Researcher: The target is a Nudix hydrolase domain-containing protein from Bacillales: MSDYIKEMRRLIGTQPLMVAGATVLCINERKELLLQYRSDADIWGLPGGVMEYGESLEETAGRELHEETGLLAGELQFIRILSGPEECHTYPNGDQIYGITAVYLARTTTGTLKITRESRELRYFPLDDLPSPLVPKARRIVNELSPEWM

The starting nanobody is: QVQLVETGGGLVQPGGSLRLSCAASGFRISKSGMGWARQVPGKGLEWVSYIDTDGDTYYQSSVKGRFTISRDNAKSTVYLQMNSLKPEDTAVYYCARVLPYPFGYGFGGEVLYWGQGTQVTVSS

Modelled complex:
Amino acid sequence: MSDYIKEMRRLIGTQPLMVAGATVLCINERKELLLQYRSDADIWGLPGGVMEYGESLEETAGRELHEETGLLAGELQFIRILSGPEECHTYPNGDQIYGITAVYLARTTTGTLKITRESRELRYFPLDDLPSPLVPKARRIVNELSPEWM
Amino acid sequence: QVQLVETGGGLVQPGGSLRLSCAASGFRISKSGMGWARQVPGKGLEWVSYIDTDGDTYYQSSVKGRFTISRDNAKSTVYLQMNSLKPEDTAVYYCARVLPYPFGYGFGGEVLYWGQGTQVTVSS
């Protein structure tokens, strides 16, 4: 859990918390999408995470990509912000999150894929043959945004 | 293939007890939040109880002190012990796999899978 979220919950309880984050679409020359098998939830997902104090959203995207996959993005192209009702959640414990997610495309990367504490497996998948189970938000991003980054 | 199968429902008199079981397959329940929700006839779905990956538990105010959620990771099973049952507890009870909170860019808390449900009826 992010230190920011933990501290805010201590201060505001279950009240709505606006949380910004970023995710990265790494697409190779074969139009395959990089996904990670998350060790903390046994599920495939996109690289990404919560913005830390002092970061831009681009910095969050690059940091999370590197931390989770070992890759360094050459250029991050901003695609769009995800927000609104589909990004708002009330958790079973009553906590409320209003999420804001910046989606970036990495057309080029350097470095070598690295297994990390956060990722047990890293693999490129064809966009029409994504793995299961897959984080529902990752599925929505691919389904709704693939024309914009192809 | 993920499956969640609830058992243990049935008819019980007010003040009675039931224990619901949710057998999980296709994932490690230790890596998920797990919850019980219920649908009262003619009403929407509401959370009843939740156990997170650290083992911390949460209860709706109307069941706190009467219901206990627990988890047996070795048997891949989540339980809901329901004591001092009231007619108001009559509902279909669903087991759910919930994405851990918080979770990366997704922020967590989404239900990934629901079970088929088991009927609990409390009547005299």
């Amino acid at each position: 859990m992010s230190d920011y979220i933990k501290e805010m919950r201590r201060l505001i309880g279950t009240q709505p918390l606006m949380v910004a984050g970023a995710t990265v679409l790494c697409i190779n020359e074969r139009k395959e999408l990089l996904l990670q098998y998350r060790s903390d939830a046994d599920i495939w997902g996109l690289p990404g995470g919560v913005m830390e104090y002092g970061e831009s959203l681009e910095e969050t995207a690059g940091r999370e990509l590197h931390e989770e996959t070992g890759l360094l993005a050459g250029e991050l192209q901003f695609i769009r912000i995800l927000s609104g009702p589909e990004e708002c959640h009330t958790y079973p414990n009553g906590d409320q999150i209003y999420g804001i997610t910046a989606v970036y495309l990495a057309r080029t990367t350097t470095g070598t894929l690295k297994i990390t504490r956060e990722s047990r497996e890293l693999r490129y998948f064809p966009l029409d043959d994504l793995p299961s189970p897959l984080v529902p938000k990752a599925r929505r991003i691919v389904n709704e945004l693939s024309p914009e980054w192809m | 293939q993920v499956q969640l199968v609830e058992t243990g429902g049935g008819l019980v008199q007010p003040g009675g007890s039931l224990r619901l079981s949710c057998a999980a397959s296709g994932f490690r329940i230790s890596k998920s939040g797990m919850g019980w929700a219920r649908q009262v006839p003619g009403k929407g779905l509401e959370w009843v109880s939740y156990i997170d990956t650290d083992g911390d538990t949460y209860y709706q105010s109307s069941v706190k002190g009467r219901f206990t959620i627990s988890r047996d990771n070795a048997k891949s099973t989540v339980y809901l012990q329901m004591n001092s049952l009231k007619p108001e507890d009559t509902a279909v009870y669903y087991c759910a796999r919930v994405l851990p909170y918080p979770f990366g860019y997704g922020f967590g808390g989404e239900v990934l899978y629901w079970g088929q449900g088991t009927q609990v009826t409390v009547s005299s």

Modeller: All structures and effects on binding here are computed, not measured.

Researcher: How does the first trial, L99->V/Y101->S/F107->Y/L112->T in the binder's CDR3, fare?

Modeller: It comes out far behind the start in the prediction. Originally, Y101 hydrogen-bonds to target R9 and D95, F107 lies against target V19 and V50, and L112 meets target I43 and P136, while L99 makes little contact. The variant cannot be placed reliably, so the cause is unclear.

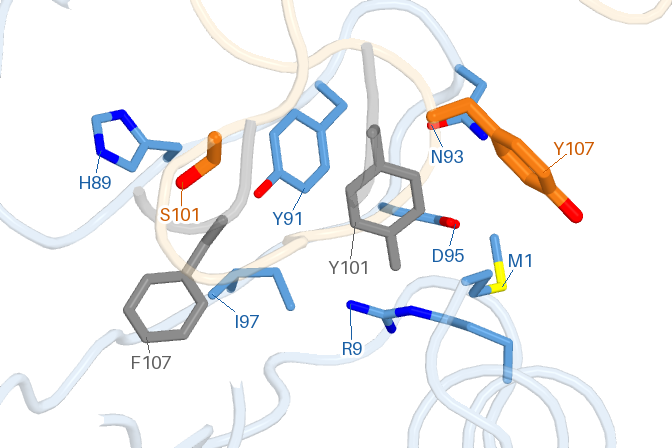
F107->Y/Y101->S overlaid on the earlier pose near target R9, Y91 and D95, with old side chains gray, new ones orange and target residues blue. Throughout, dashed lines are the polar contacts of just the one model drawn; a bond that most other predictions lack is treated as absent in the text.

Researcher: And Y101->H/G109->Y?

Modeller: Also far behind. Histidine replaces the hydrogen-bonding tyrosine, and a large ring replaces a glycine that grazes target Y91. No dependable pose shows which matters.

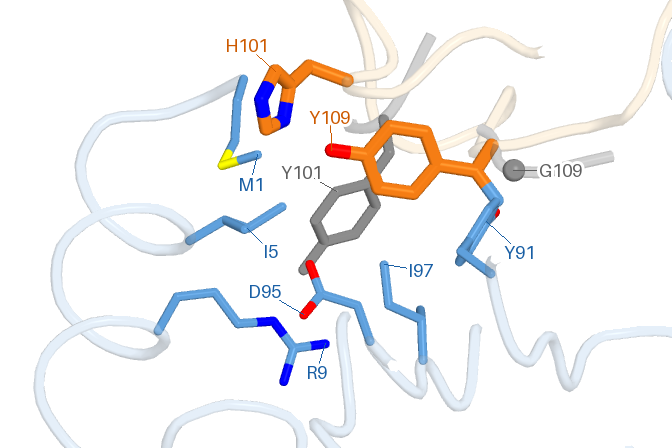
Y101->H/G109->Y near target R9, Y91 and D95.

Researcher: What about Y101->K/P102->G/Y105->P/G109->P?

Modeller: That comes out behind. Lysine pairs with target D95 but lacks tyrosine's bond to R9, and G102 gives up target M1 and I5. Both new prolines find contacts, P105 around target T23 and P109 along target H89 to Y91, but apparently the losses outweigh them.

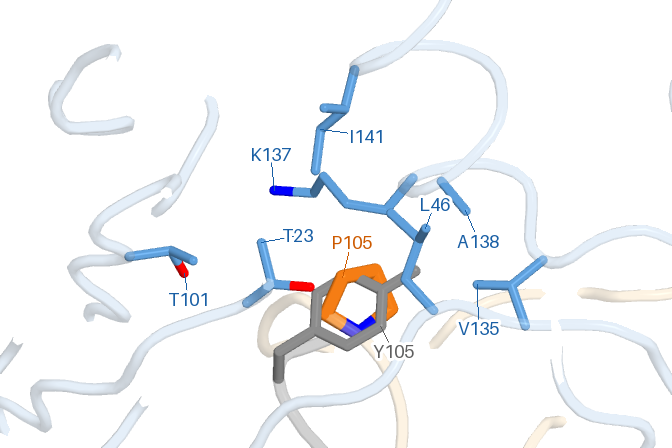
Y105->P near target T23, L46 and K137.

Researcher: And Y101->L/Y105->F/G106->D/L112->V?

Modeller: The prediction puts it behind the start. It removes two hydroxyls that bond to the target, adds a charge near target K137 and shortens the leucine against target I43. Its pose is too uncertain to explain the result.

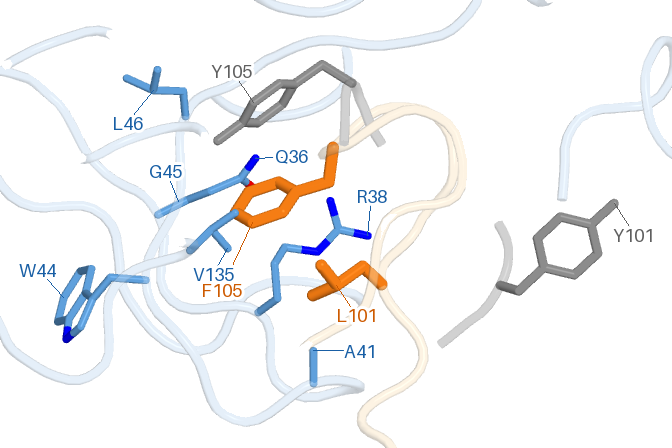
Y105->F/Y101->L with target R38, L46 and V135.

Researcher: How does K31->L/Y105->A/F107->M/G109->P do?

Modeller: It comes out ahead and becomes the reference. In CDR1, L31 touches target A41 as well as D42. A105 trades tyrosine's contacts with target L46 and K137 for A22 and G49, flexible M107 keeps target V19 and V50, and P109 rests on target H89 and Y91. No single mutation can take the credit.

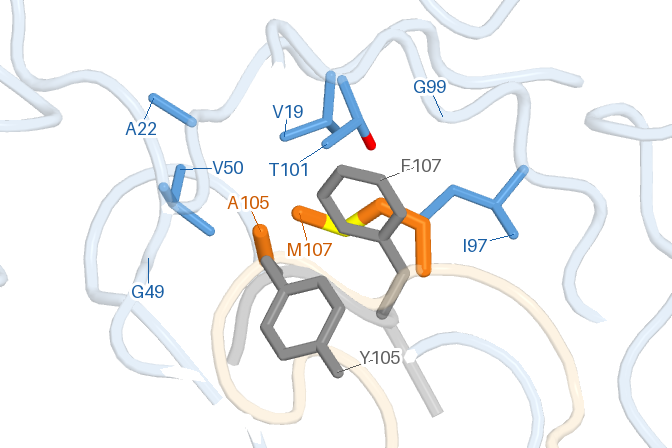
Y105->A/F107->M near target V19, A22 and V50.

Researcher: What does M107->Y do on that background?

Modeller: It falls behind. Tyrosine leaves methionine's site on target V19, V50 and G99 and only brushes K137. Phenylalanine occupied that site earlier, so the difficulty may be the added hydroxyl in nonpolar surroundings.

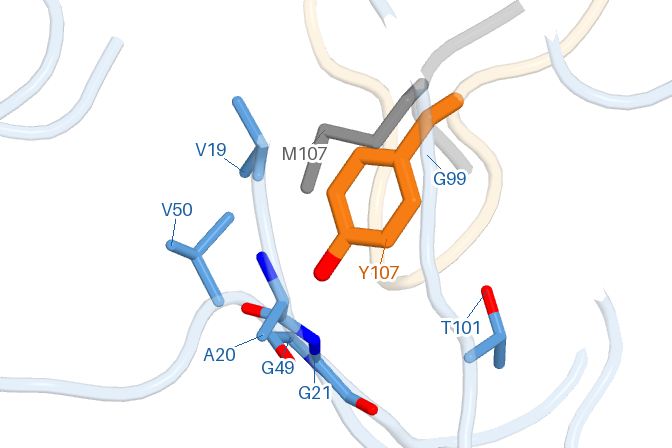
M107->Y with target V19, V50 and G99.

Researcher: And Y101->W alone?

Modeller: Behind the reference as well. Tryptophan touches target M1 but loses the hydrogen bonds to R9 and D95 and the packing against Y91 and I97. This suggests the site suits tyrosine's particular combination of ring and hydroxyl.

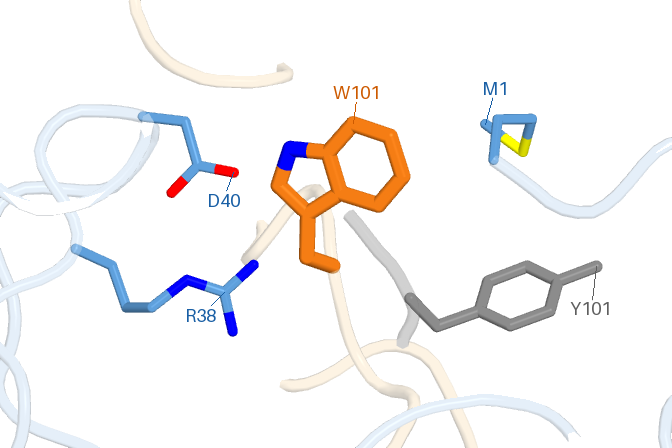
Y101->W, with the old binder overlaid on the new pose, near target M1, R38 and D40.

Researcher: What happens with A105->G/G106->F?

Modeller: The pair comes out ahead in the prediction, and both are kept. G106 scarcely reached target K137, whereas phenylalanine lies against T23, T101, K137, A138 and I141. G105 exchanges alanine's packing for a backbone hydrogen bond to target T101. Glycine may make room for the neighbouring ring, though their effects are not separated.

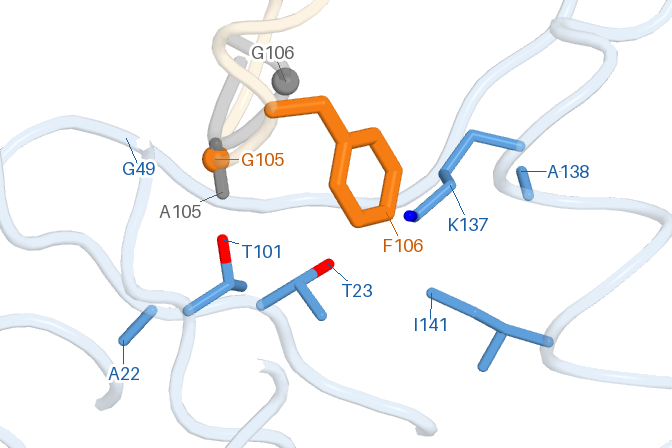
A105->G/G106->F near target T23, T101 and I141.

Researcher: And G108->T?

Modeller: Ahead, making it the new reference. Where glycine only skimmed target H89, threonine packs against it and hydrogen-bonds to target E87 and K137, so a small hydroxyl side chain seems to suit this polar patch. The binder's backbone also bonds to target L46 through G104 and to T23 through G105, although G105 and F106 let go of target T101.

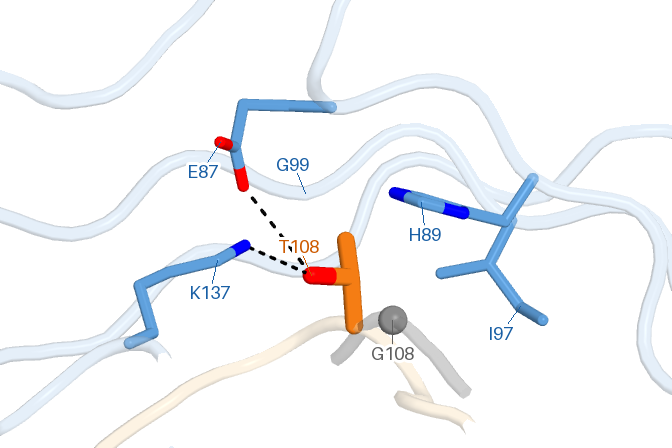
G108->T near target E87, H89 and K137.

Researcher: What of Y50->W/L112->F?

Modeller: That lands far behind. In the reference, CDR2's Y50 hydrogen-bonds to target Y91 and lies against P92, while L112 sits on target I43 and P136. Both replacements are bulkier and might crowd these sites, but there is no trustworthy pose to confirm it.

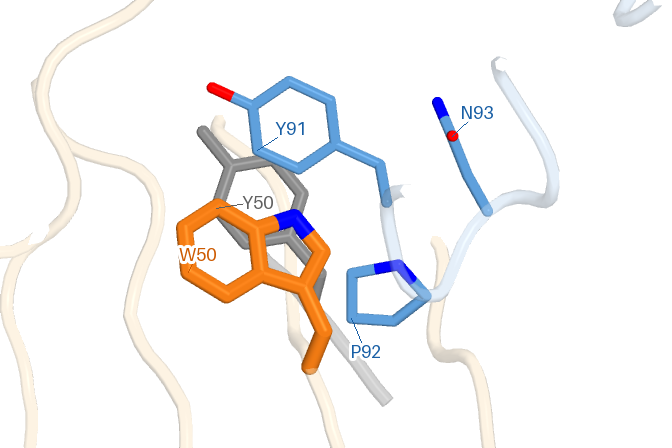
Y50->W near target Y91, P92 and N93.

Researcher: And P100->L/G105->W?

Modeller: Far behind too. P100 hardly contacts the target but may shape the loop, and G105 bonds through its backbone to target T23 and L46. Tryptophan might not fit beside the binder's F106, though the variant's placement is unresolved.

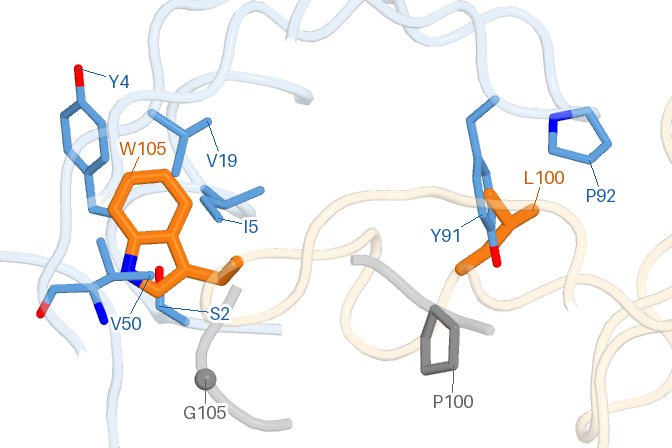
G105->W/P100->L overlaid on the earlier pose near target V19, V50 and Y91.

Researcher: How does F103->K compare?

Modeller: It comes out far behind in the prediction. Phenylalanine covers target R38, A41, I43 and V135, whereas lysine merely grazes R38 and D40. Backbone bonds from binder G104 and G105 also disappear. A flexible, charged chain probably cannot replace a ring on this partly hydrophobic surface.

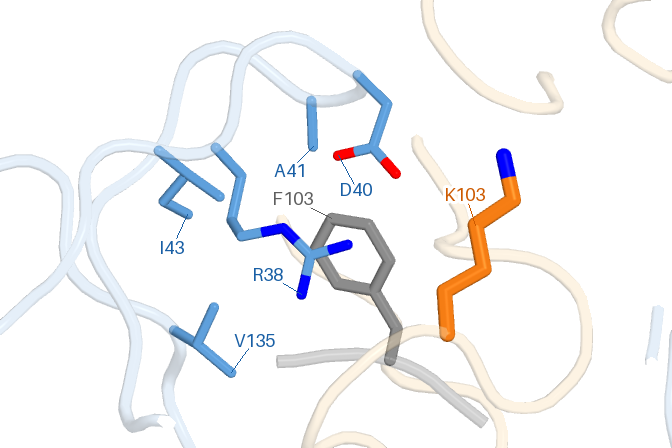
F103->K near target R38, I43 and V135.

Researcher: And T108->G/P109->G?

Modeller: Restoring both glycines leaves the design far behind. The hydrogen bonds to target E87 and K137 vanish, along with most packing against H89, Y91 and I97. Backbone bonds at binder positions 104 and 105 go too, perhaps because the loop loosens.

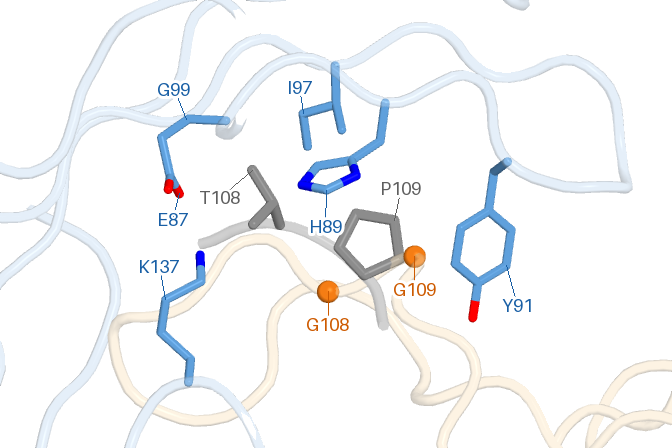
T108->G/P109->G near target E87, H89 and Y91.

Researcher: What does F106->L give?

Modeller: A design that trails the reference. There, the ring spans target L46, L82, V135, K137, A138 and I141, while leucine retains only K137 and I141. It is still hydrophobic, but seems too small to fill the pocket.

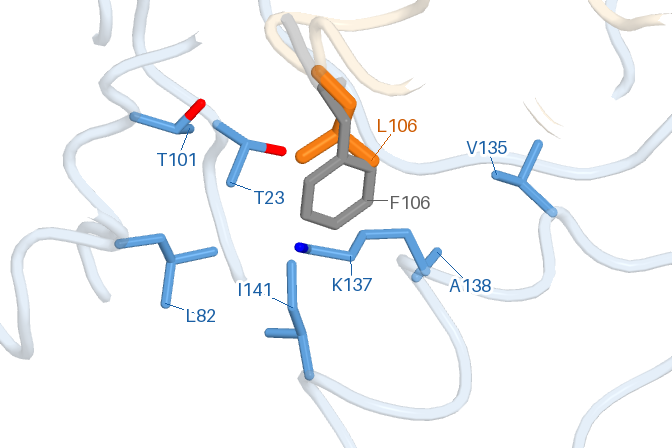
F106->L near target L82, K137 and I141.

Researcher: And F106->Q/E110->I?

Modeller: The prediction places it far behind. Polar glutamine keeps only target K137 from that pocket. Isoleucine loses E110's salt bridge to target R140 and its hydrogen bond to the K137 backbone. Either loss could contribute.

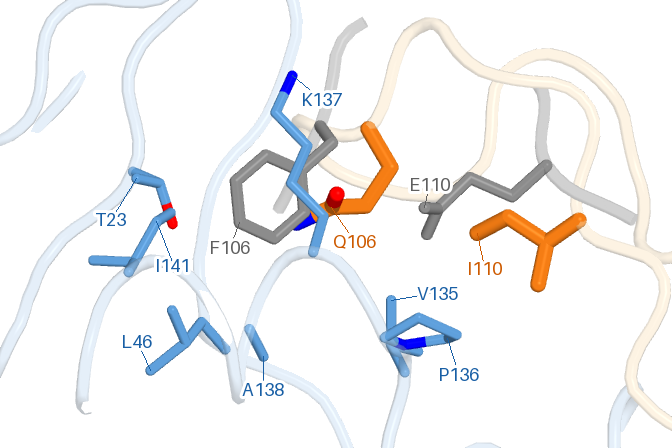
F106->Q/E110->I near target V135, P136 and K137.

Researcher: Which design is best overall?

Modeller: The one carrying K31->L/Y105->G/G106->F/F107->M/G108->T/G109->P. It comes out far ahead of the start, with a confidently predicted interface: QVQLVETGGGLVQPGGSLRLSCAASGFRISLSGMGWARQVPGKGLEWVSYIDTDGDTYYQSSVKGRFTISRDNAKSTVYLQMNSLKPEDTAVYYCARVLPYPFGGFMTPEVLYWGQGTQVTVSS

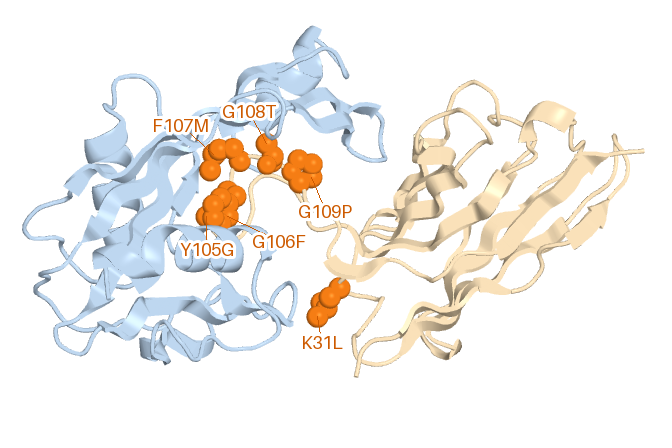
The final complex, with the target pale blue, the binder pale orange and side chains that differ from the start as orange spheres.

Researcher: What does this target want from a binder?

Modeller: The predictions favor an interface carried mainly by CDR3. Its aromatic anchors are Y101, bonding to target R9 and D95; F103, covering target I43 and V135; and F106, filling the pocket by target L82 and I141. Glycines at 104 and 105 supply backbone bonds, and nonpolar M107 lies on target V19 and V50. T108 offers a hydroxyl to target E87 and K137, P109 rests on target H89 and Y91, and acidic E110 pairs with target R140. Outside that loop, binder R28 pairs with target D42, while binder W47 and Y50 meet target P92.

The predictions argue against replacing Y101, putting lysine at 103, shrinking F106, placing tyrosine at 107 or returning both 108 and 109 to glycine. Added bulk at 50 and 112, or at 100 and 105, also looks unfavorable, though that evidence comes from paired mutations.